Designing a minibinder against a Streptomyces MafI family immunity protein

A surface that mixes acidic and nonpolar side chains poses a chemical problem: a binder has to cover the greasy parts without stripping water from charges it cannot pair. The site on this target, a MafI family immunity protein from Streptomyces, was such a surface. All structures and effects described here came from computational prediction, and real binding may differ.

Target sequence: MTVDREALQASWNQTRGHLEAARAHLAGLPDIDLSATLEVLAHDELELAFDCLAELGDDLDLPLSFWKYLDRAAREMRLYSDALHKPHLTAADLCLRHIAAASEQE

Starting binder, 71 residues: SIPSPEEVIELFKKEARELIKTYEKGRAKIEVIRAQIYYKRYLKQYHSKDIVKEVMKEIKNFANELLAKHQ

Folding the sequences together gives this model.
Amino acid sequence: MTVDREALQASWNQTRGHLEAARAHLAGLPDIDLSATLEVLAHDELELAFDCLAELGDDLDLPLSFWKYLDRAAREMRLYSDALHKPHLTAADLCLRHIAAASEQE
Amino acid sequence: SIPSPEEVIELFKKEARELIKTYEKGRAKIEVIRAQIYYKRYLKQYHSKDIVKEVMKEIKNFANELLAKHQ
Repeated sequence: MTVDREALQASWNQTRGHLEAARAHLAGLPDIDLSATLEVLAHDELELAFDCLAELGDDLDLPLSFWKYLDRAAREMRLYSDALHKPHLTAADLCLRHIAAASEQE
Repeated sequence: SIPSPEEVIELFKKEARELIKTYEKGRAKIEVIRAQIYYKRYLKQYHSKDIVKEVMKEIKNFANELLAKHQ
């Protein structure tokens, strides 16, 4: 069974798009260093980019839309279901906590 | 036993120096960033937010200086 390269590329591009949308929420904020996140994205290390963004967001007060973009990326990369693969390298728990907290406000 | 914040910093420095020796310049940057995320998550398990913030500031400063020297 052969992996469809076009479908894989499309999935990768979609994940990058969600991570970029999340990153856009950090644009223009004072004292935020995005150099690590940008470097990681430039090298197509999308799981690490997710980790970088989640850790930055945990230090800030960002709107729910930021965490929802991260959630979309996490689902596309299967970060919630792949605990044996990279459980300690993802910040998926941070993303879930922030989404849950926002839902309780409503 | 739980390592002190100072011991965590020294462990990171040792790992970062090994990463610089192991990987070429571009990849070394990525692996050093990955190590920073791992150490932050480790510190958050055992130390207060204030301690994590101070330790990560020192770790980031060391990493930036190290990578600038490595070119």

The binder met the target mainly through its second helix. Binder Ile30, Ile33 and Ile37 lay against the target's helices, while binder Arg27 and Arg34 paired with target Glu45, and binder Lys40 and Lys44 with acids further along. Each variant was made from the best design so far, called the reference, and compared with it.

The variant carrying Arg27Glu, Ile37Arg and Tyr38Phe was predicted to bind far worse than the start. It could not be placed reliably on the target, so its contacts were unknown. Binder Arg27 had formed a salt bridge with target Glu45, and binder Ile37 had rested on target Asp51 and Cys52. Charge repulsion and crowding were both plausible causes.

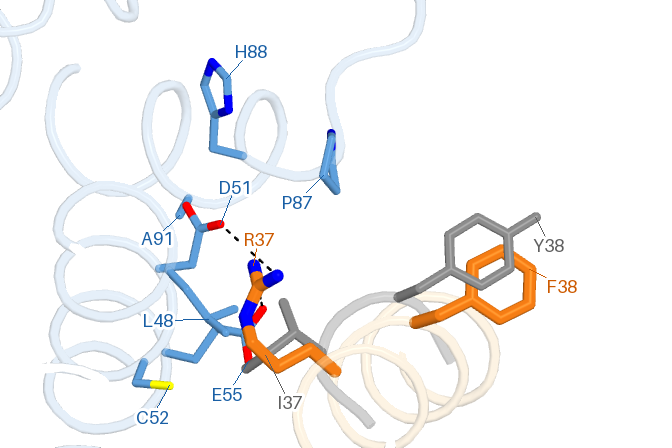
Ile37Arg and Tyr38Phe near target Asp51, Cys52 and His88, with old side chains in gray, new ones in orange and target residues in blue. In every panel, a dashed line is a polar contact in that particular model; the text counts only contacts that most of the models share.

Glu18Gly and Val55Ala together were predicted to boost binding, and both were kept. These positions, in the binder's first and third helices, made no consistent contact with the target before or after, so the contacts did not explain the gain.

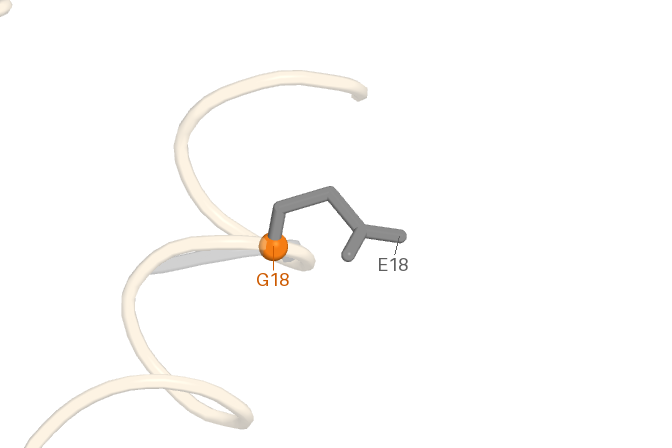
Glu18Gly, with no target residue near enough to be drawn.

Combining Arg34Trp, Ile37Tyr and Arg41Asp had a strongly negative predicted effect and left the binding mode uncertain. In the reference, binder Arg34 and Arg41 had paired with target Glu45 and Glu55, respectively, and binder Ile37 had touched target Cys52. Two large rings and an acid probably suited this acidic surface poorly, though their effects could not be separated.

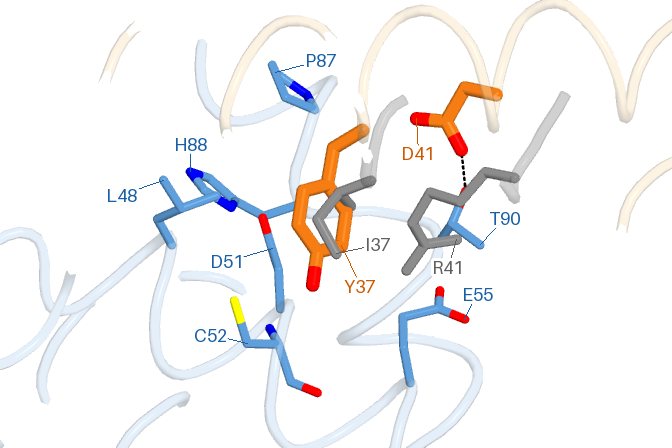
Arg41Asp and Ile37Tyr beside target Cys52, Glu55 and Thr90.

With Ala16Val, Arg41Ile and Gln45Glu, the design scored above the reference and replaced it. Binder Ile41 gave up the arginine's salt bridge to target Glu55 and its hydrogen bond to the backbone of target Thr90, but nestled among target Leu89, Thr90, Ala91 and Leu94, a largely nonpolar patch. The binder's new Glu45 hydrogen bonded to the backbone of target Leu89, where glutamine had made no lasting contact, and binder Lys44 gained a salt bridge to target Asp59. Binder Val16 stayed off the interface.

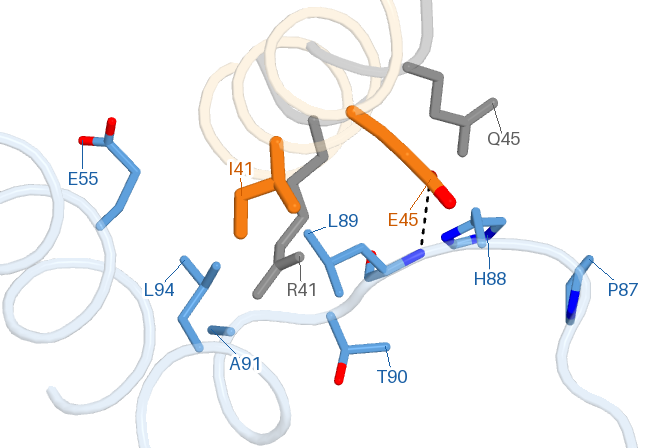
Arg41Ile and Gln45Glu with target Leu89, Thr90, Ala91 and Leu94.

The reversion Ile41Arg was predicted to diminish binding. Arginine touched only Thr90 of the target patch, and the new bonds from binder Lys44 and Glu45 disappeared. This isolated position 41 and suggested that covering the nonpolar patch was worth more than a positive charge there, so isoleucine stayed.

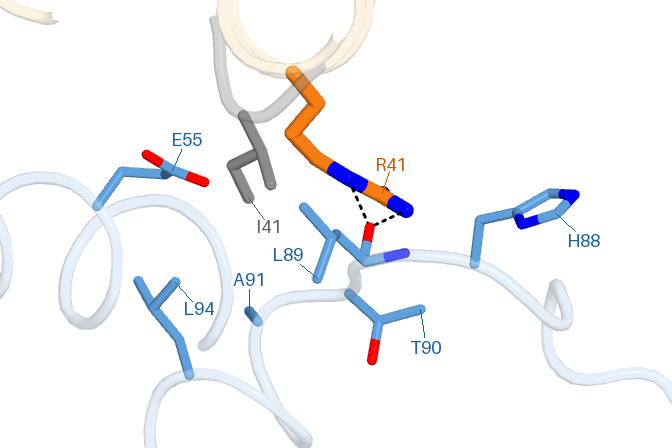
Ile41Arg with target Glu55, Leu89, Thr90 and Leu94.

Pairing Ile37Asn with Ile41Met gave a design expected to be a much weaker binder. Binder Ile37 had touched target Asp51, Cys52 and Glu55, whereas the polar asparagine reached only Glu55. Binder Met41 kept most of its patch and met target Glu55, but missed target Ala91. Binder Lys40 and Lys44 also lost their salt bridges to target Glu55, so the cost may have extended beyond local packing.

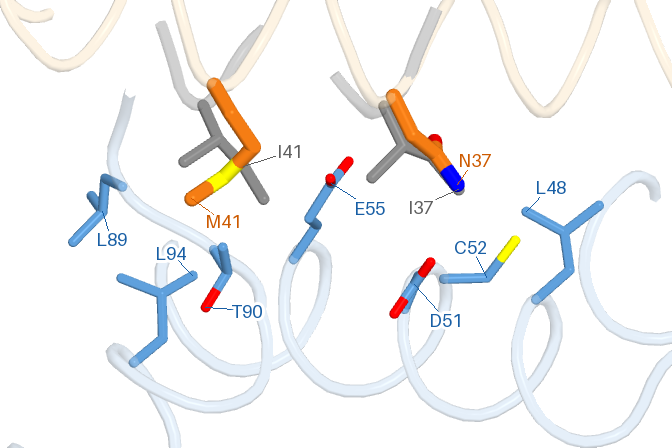
Ile41Met and Ile37Asn among target Asp51, Cys52, Glu55 and Leu94.

Ile37Val alone had a positive predicted effect and was carried forward. Valine, one carbon smaller, still met target Asp51, Cys52 and Glu55, while binder Lys44 exchanged its salt bridge with target Glu55 for a hydrogen bond to that residue's backbone. The smaller branched side chain may have fitted more easily, although the contacts offered no clear reason.

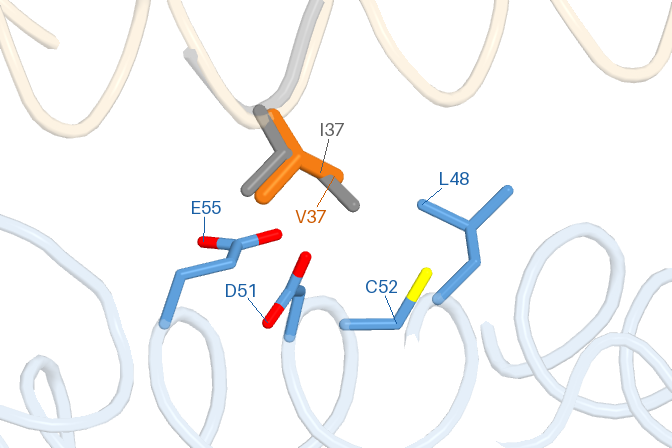
Ile37Val facing target Leu48, Asp51, Cys52 and Glu55.

The Ile30Glu and Ile33Thr variant scored far below the reference. Binder Ile30 had covered target Val40, His43 and Glu45; glutamate kept only the last, putting like charges together. Binder Thr33 retained target Leu48 but lost target Ala36 and Val40. The salt bridges from binder Arg27 and Arg34 to target Glu45 also vanished. Repulsion and lost nonpolar contact probably both contributed.

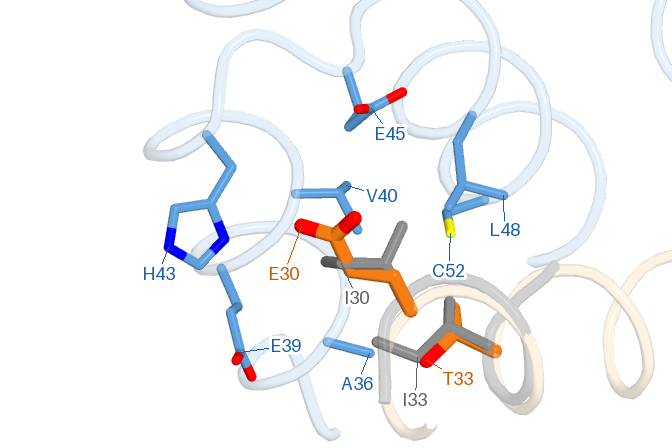
Ile30Glu and Ile33Thr near target Ala36, Val40, His43 and Glu45.

Ile30Met, Arg34Phe and Ile41Tyr were together predicted to diminish binding greatly, and no dependable complex emerged. They replaced the isoleucines resting on target Val40 and Leu94 and removed a partner of target Glu45. All three new side chains were largely hydrophobic, which suggested that greasiness could not stand in for shape and charge.

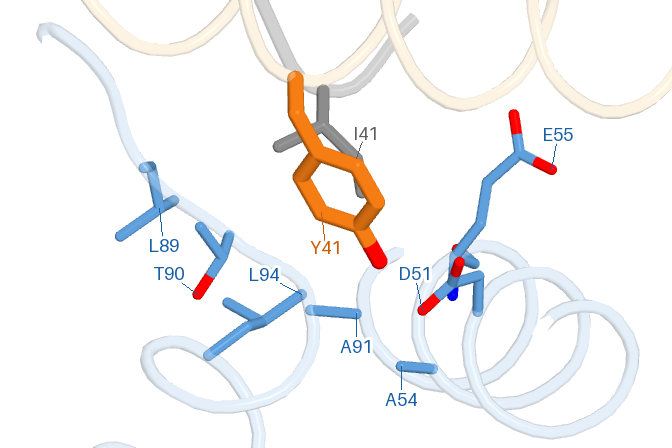
Ile41Tyr beside target Glu55, Leu89, Ala91 and Leu94.

A design with Arg27Gly, Arg34Phe and Lys44Arg was expected to be a far weaker binder. Its position on the target was unresolved. Both arginines that had paired with target Glu45 were gone, and glycine may have loosened the helix. Lys44Arg preserved the charge facing target Asp58 and Asp59, but its own effect remained unknown.

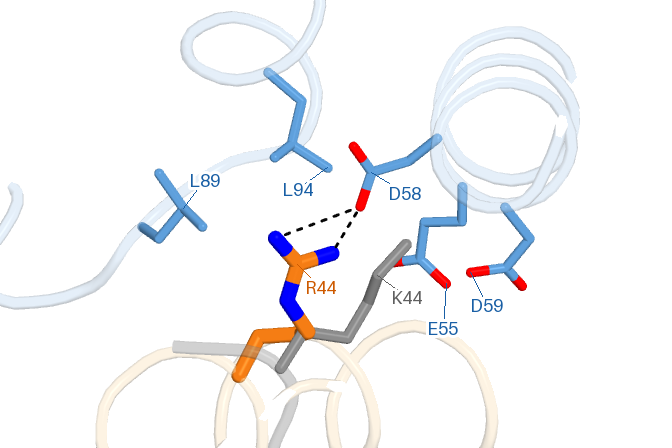
Lys44Arg with target Glu55, Asp58 and Asp59.

The variant with Pro3Leu, Tyr38His and Ile51Glu was predicted to bind better and became the reference. Binder Tyr38 had only grazed target His88, whereas histidine formed a hydrogen bond to target Asp51. Binder Ile30 also reached target Glu39, and binder Lys44 regained its salt bridge to target Glu55. Binder positions 3 and 51 stayed out of contact, making histidine a plausible but unproven source of the gain.

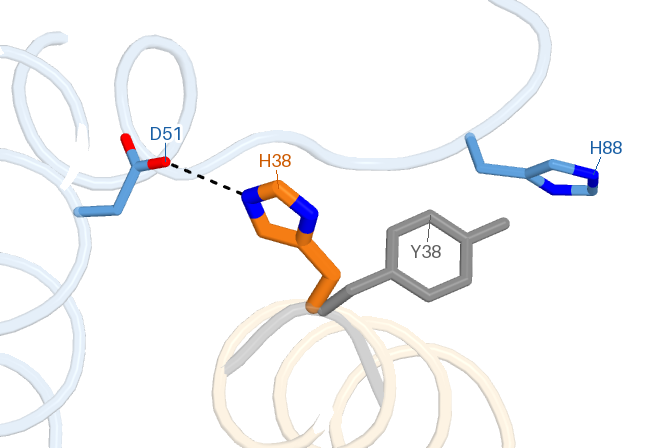
Tyr38His with target Asp51 and His88.

For Ile30Lys, the predicted effect was strongly negative. Lysine formed a salt bridge with target Glu45 but gave up isoleucine's contacts with target Glu39, Val40 and His43, and binder Arg27 and Arg34 lost their own bridges to target Glu45. A new pairing of binder Glu45 with target Arg97 did not compensate. The lysine apparently sacrificed packing to compete for an acid that already had partners.

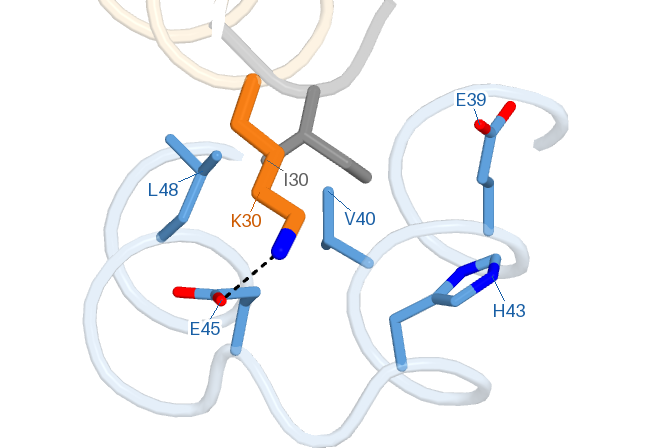
Ile30Lys among target Glu39, Val40, His43 and Glu45.

Ile30Leu, Ile41Glu and Lys44Trp gave a variant that scored far below the reference, with no trustworthy bound arrangement. Judging from the earlier contacts, binder Glu41 would have brought a charge to the patch around target Leu94, and binder Trp44 could not have replaced lysine's salt bridges to target Glu55, Asp58 and Asp59. The milder leucine substitution could not be judged separately.

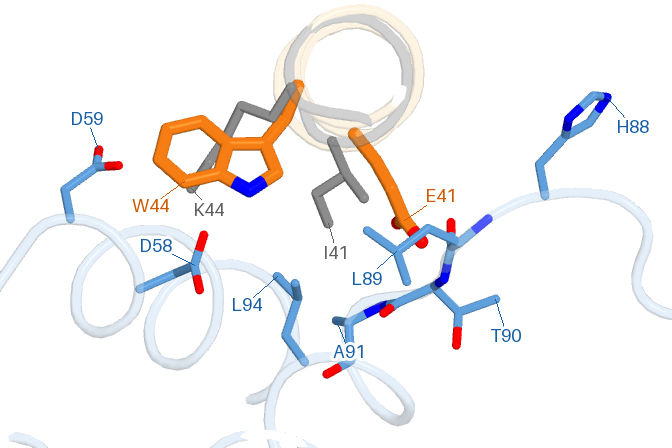
Ile41Glu and Lys44Trp, overlaid on the earlier design's pose, near target Asp58, Asp59, Leu89 and Leu94.

Val37Met was predicted to diminish binding sharply. Methionine kept target Cys52 and Glu55 but lost target Asp51. The hydrogen bond from binder His38 to that aspartate went too, as did a salt bridge from binder Lys29 to target Glu39. Along with valine's advantage over isoleucine, this pointed to a spot suited to a short, branched side chain.

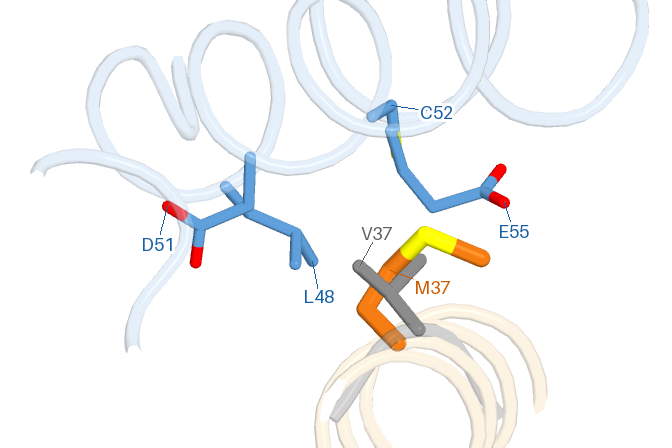
Val37Met facing target Leu48, Asp51, Cys52 and Glu55.

With Ile30Thr, the design was predicted to bind much worse. Threonine touched only target Glu45, losing target Glu39, Val40 and His43. Because threonine is uncharged and branched like isoleucine, the result suggested that this position depended on nonpolar bulk.

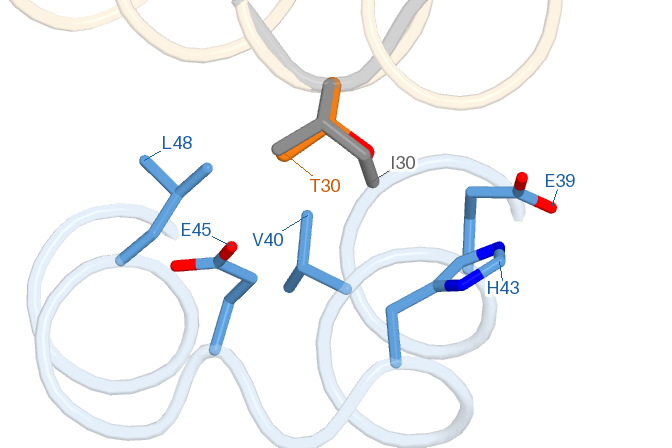
Ile30Thr near target Glu39, Val40, His43 and Glu45.

Lys29Asp, Ile33Met and Tyr46Phe had a large negative predicted effect. Binder Asp29 set a negative charge beside target Glu39, where lysine had made a salt bridge. Binder Met33 kept target Ala36 but lost target Glu39 and Val40. Binder Tyr46 had leaned on target His88 and hydrogen bonded to it, while phenylalanine, lacking the hydroxyl, made no stable contact. Any of these losses could have mattered.

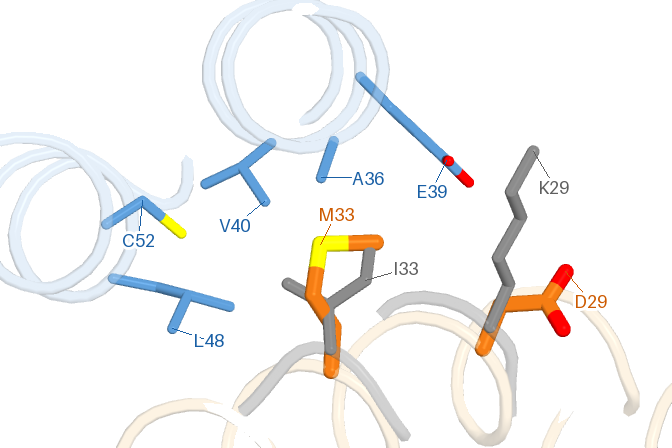
Ile33Met and Lys29Asp beside target Ala36, Glu39 and Val40.

The best design overall was the one that added Pro3Leu, Tyr38His and Ile51Glu to the earlier Glu18Gly, Val55Ala, Ala16Val, Arg41Ile, Gln45Glu and Ile37Val. It was predicted to bind far better than the start, and its interface was modelled with confidence.

Final binder: SILSPEEVIELFKKEVRGLIKTYEKGRAKIEVIRAQVHYKIYLKEYHSKDEVKEAMKEIKNFANELLAKHQ

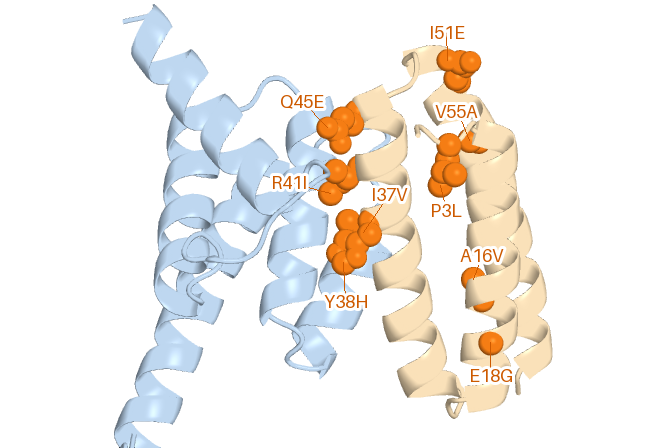
The whole final complex, with the target in pale blue, the binder in pale orange and side chains that differ from the start as orange spheres.

The predictions favored a binder helix with a row of branched nonpolar side chains: Ile30 and Ile33 over target Val40, Val37 against target Cys52, and Ile41 on the patch around target Leu89 and Leu94. Single mutations supported the choices at positions 30, 37 and 41; the other positions were judged from contacts and combined mutations.

Around that row, the favored design offered positive charges to the target's acids: binder Arg27 and Arg34 to target Glu45, binder Lys29 to target Glu39, and binder Lys40 and Lys44 to the cluster of target Glu55, Asp58 and Asp59. Binder His38, Glu45 and Tyr46 added hydrogen bonds to target Asp51, the Leu89 backbone and His88, respectively. The predictions disfavored polar or charged residues at binder position 30, a long side chain at 37 and arginine at 41, as well as combinations that replaced the flanking positive charges with acids or aromatic rings. Even on this acidic target, they favored keeping positive charge beside the nonpolar contacts and leaving those contacts intact.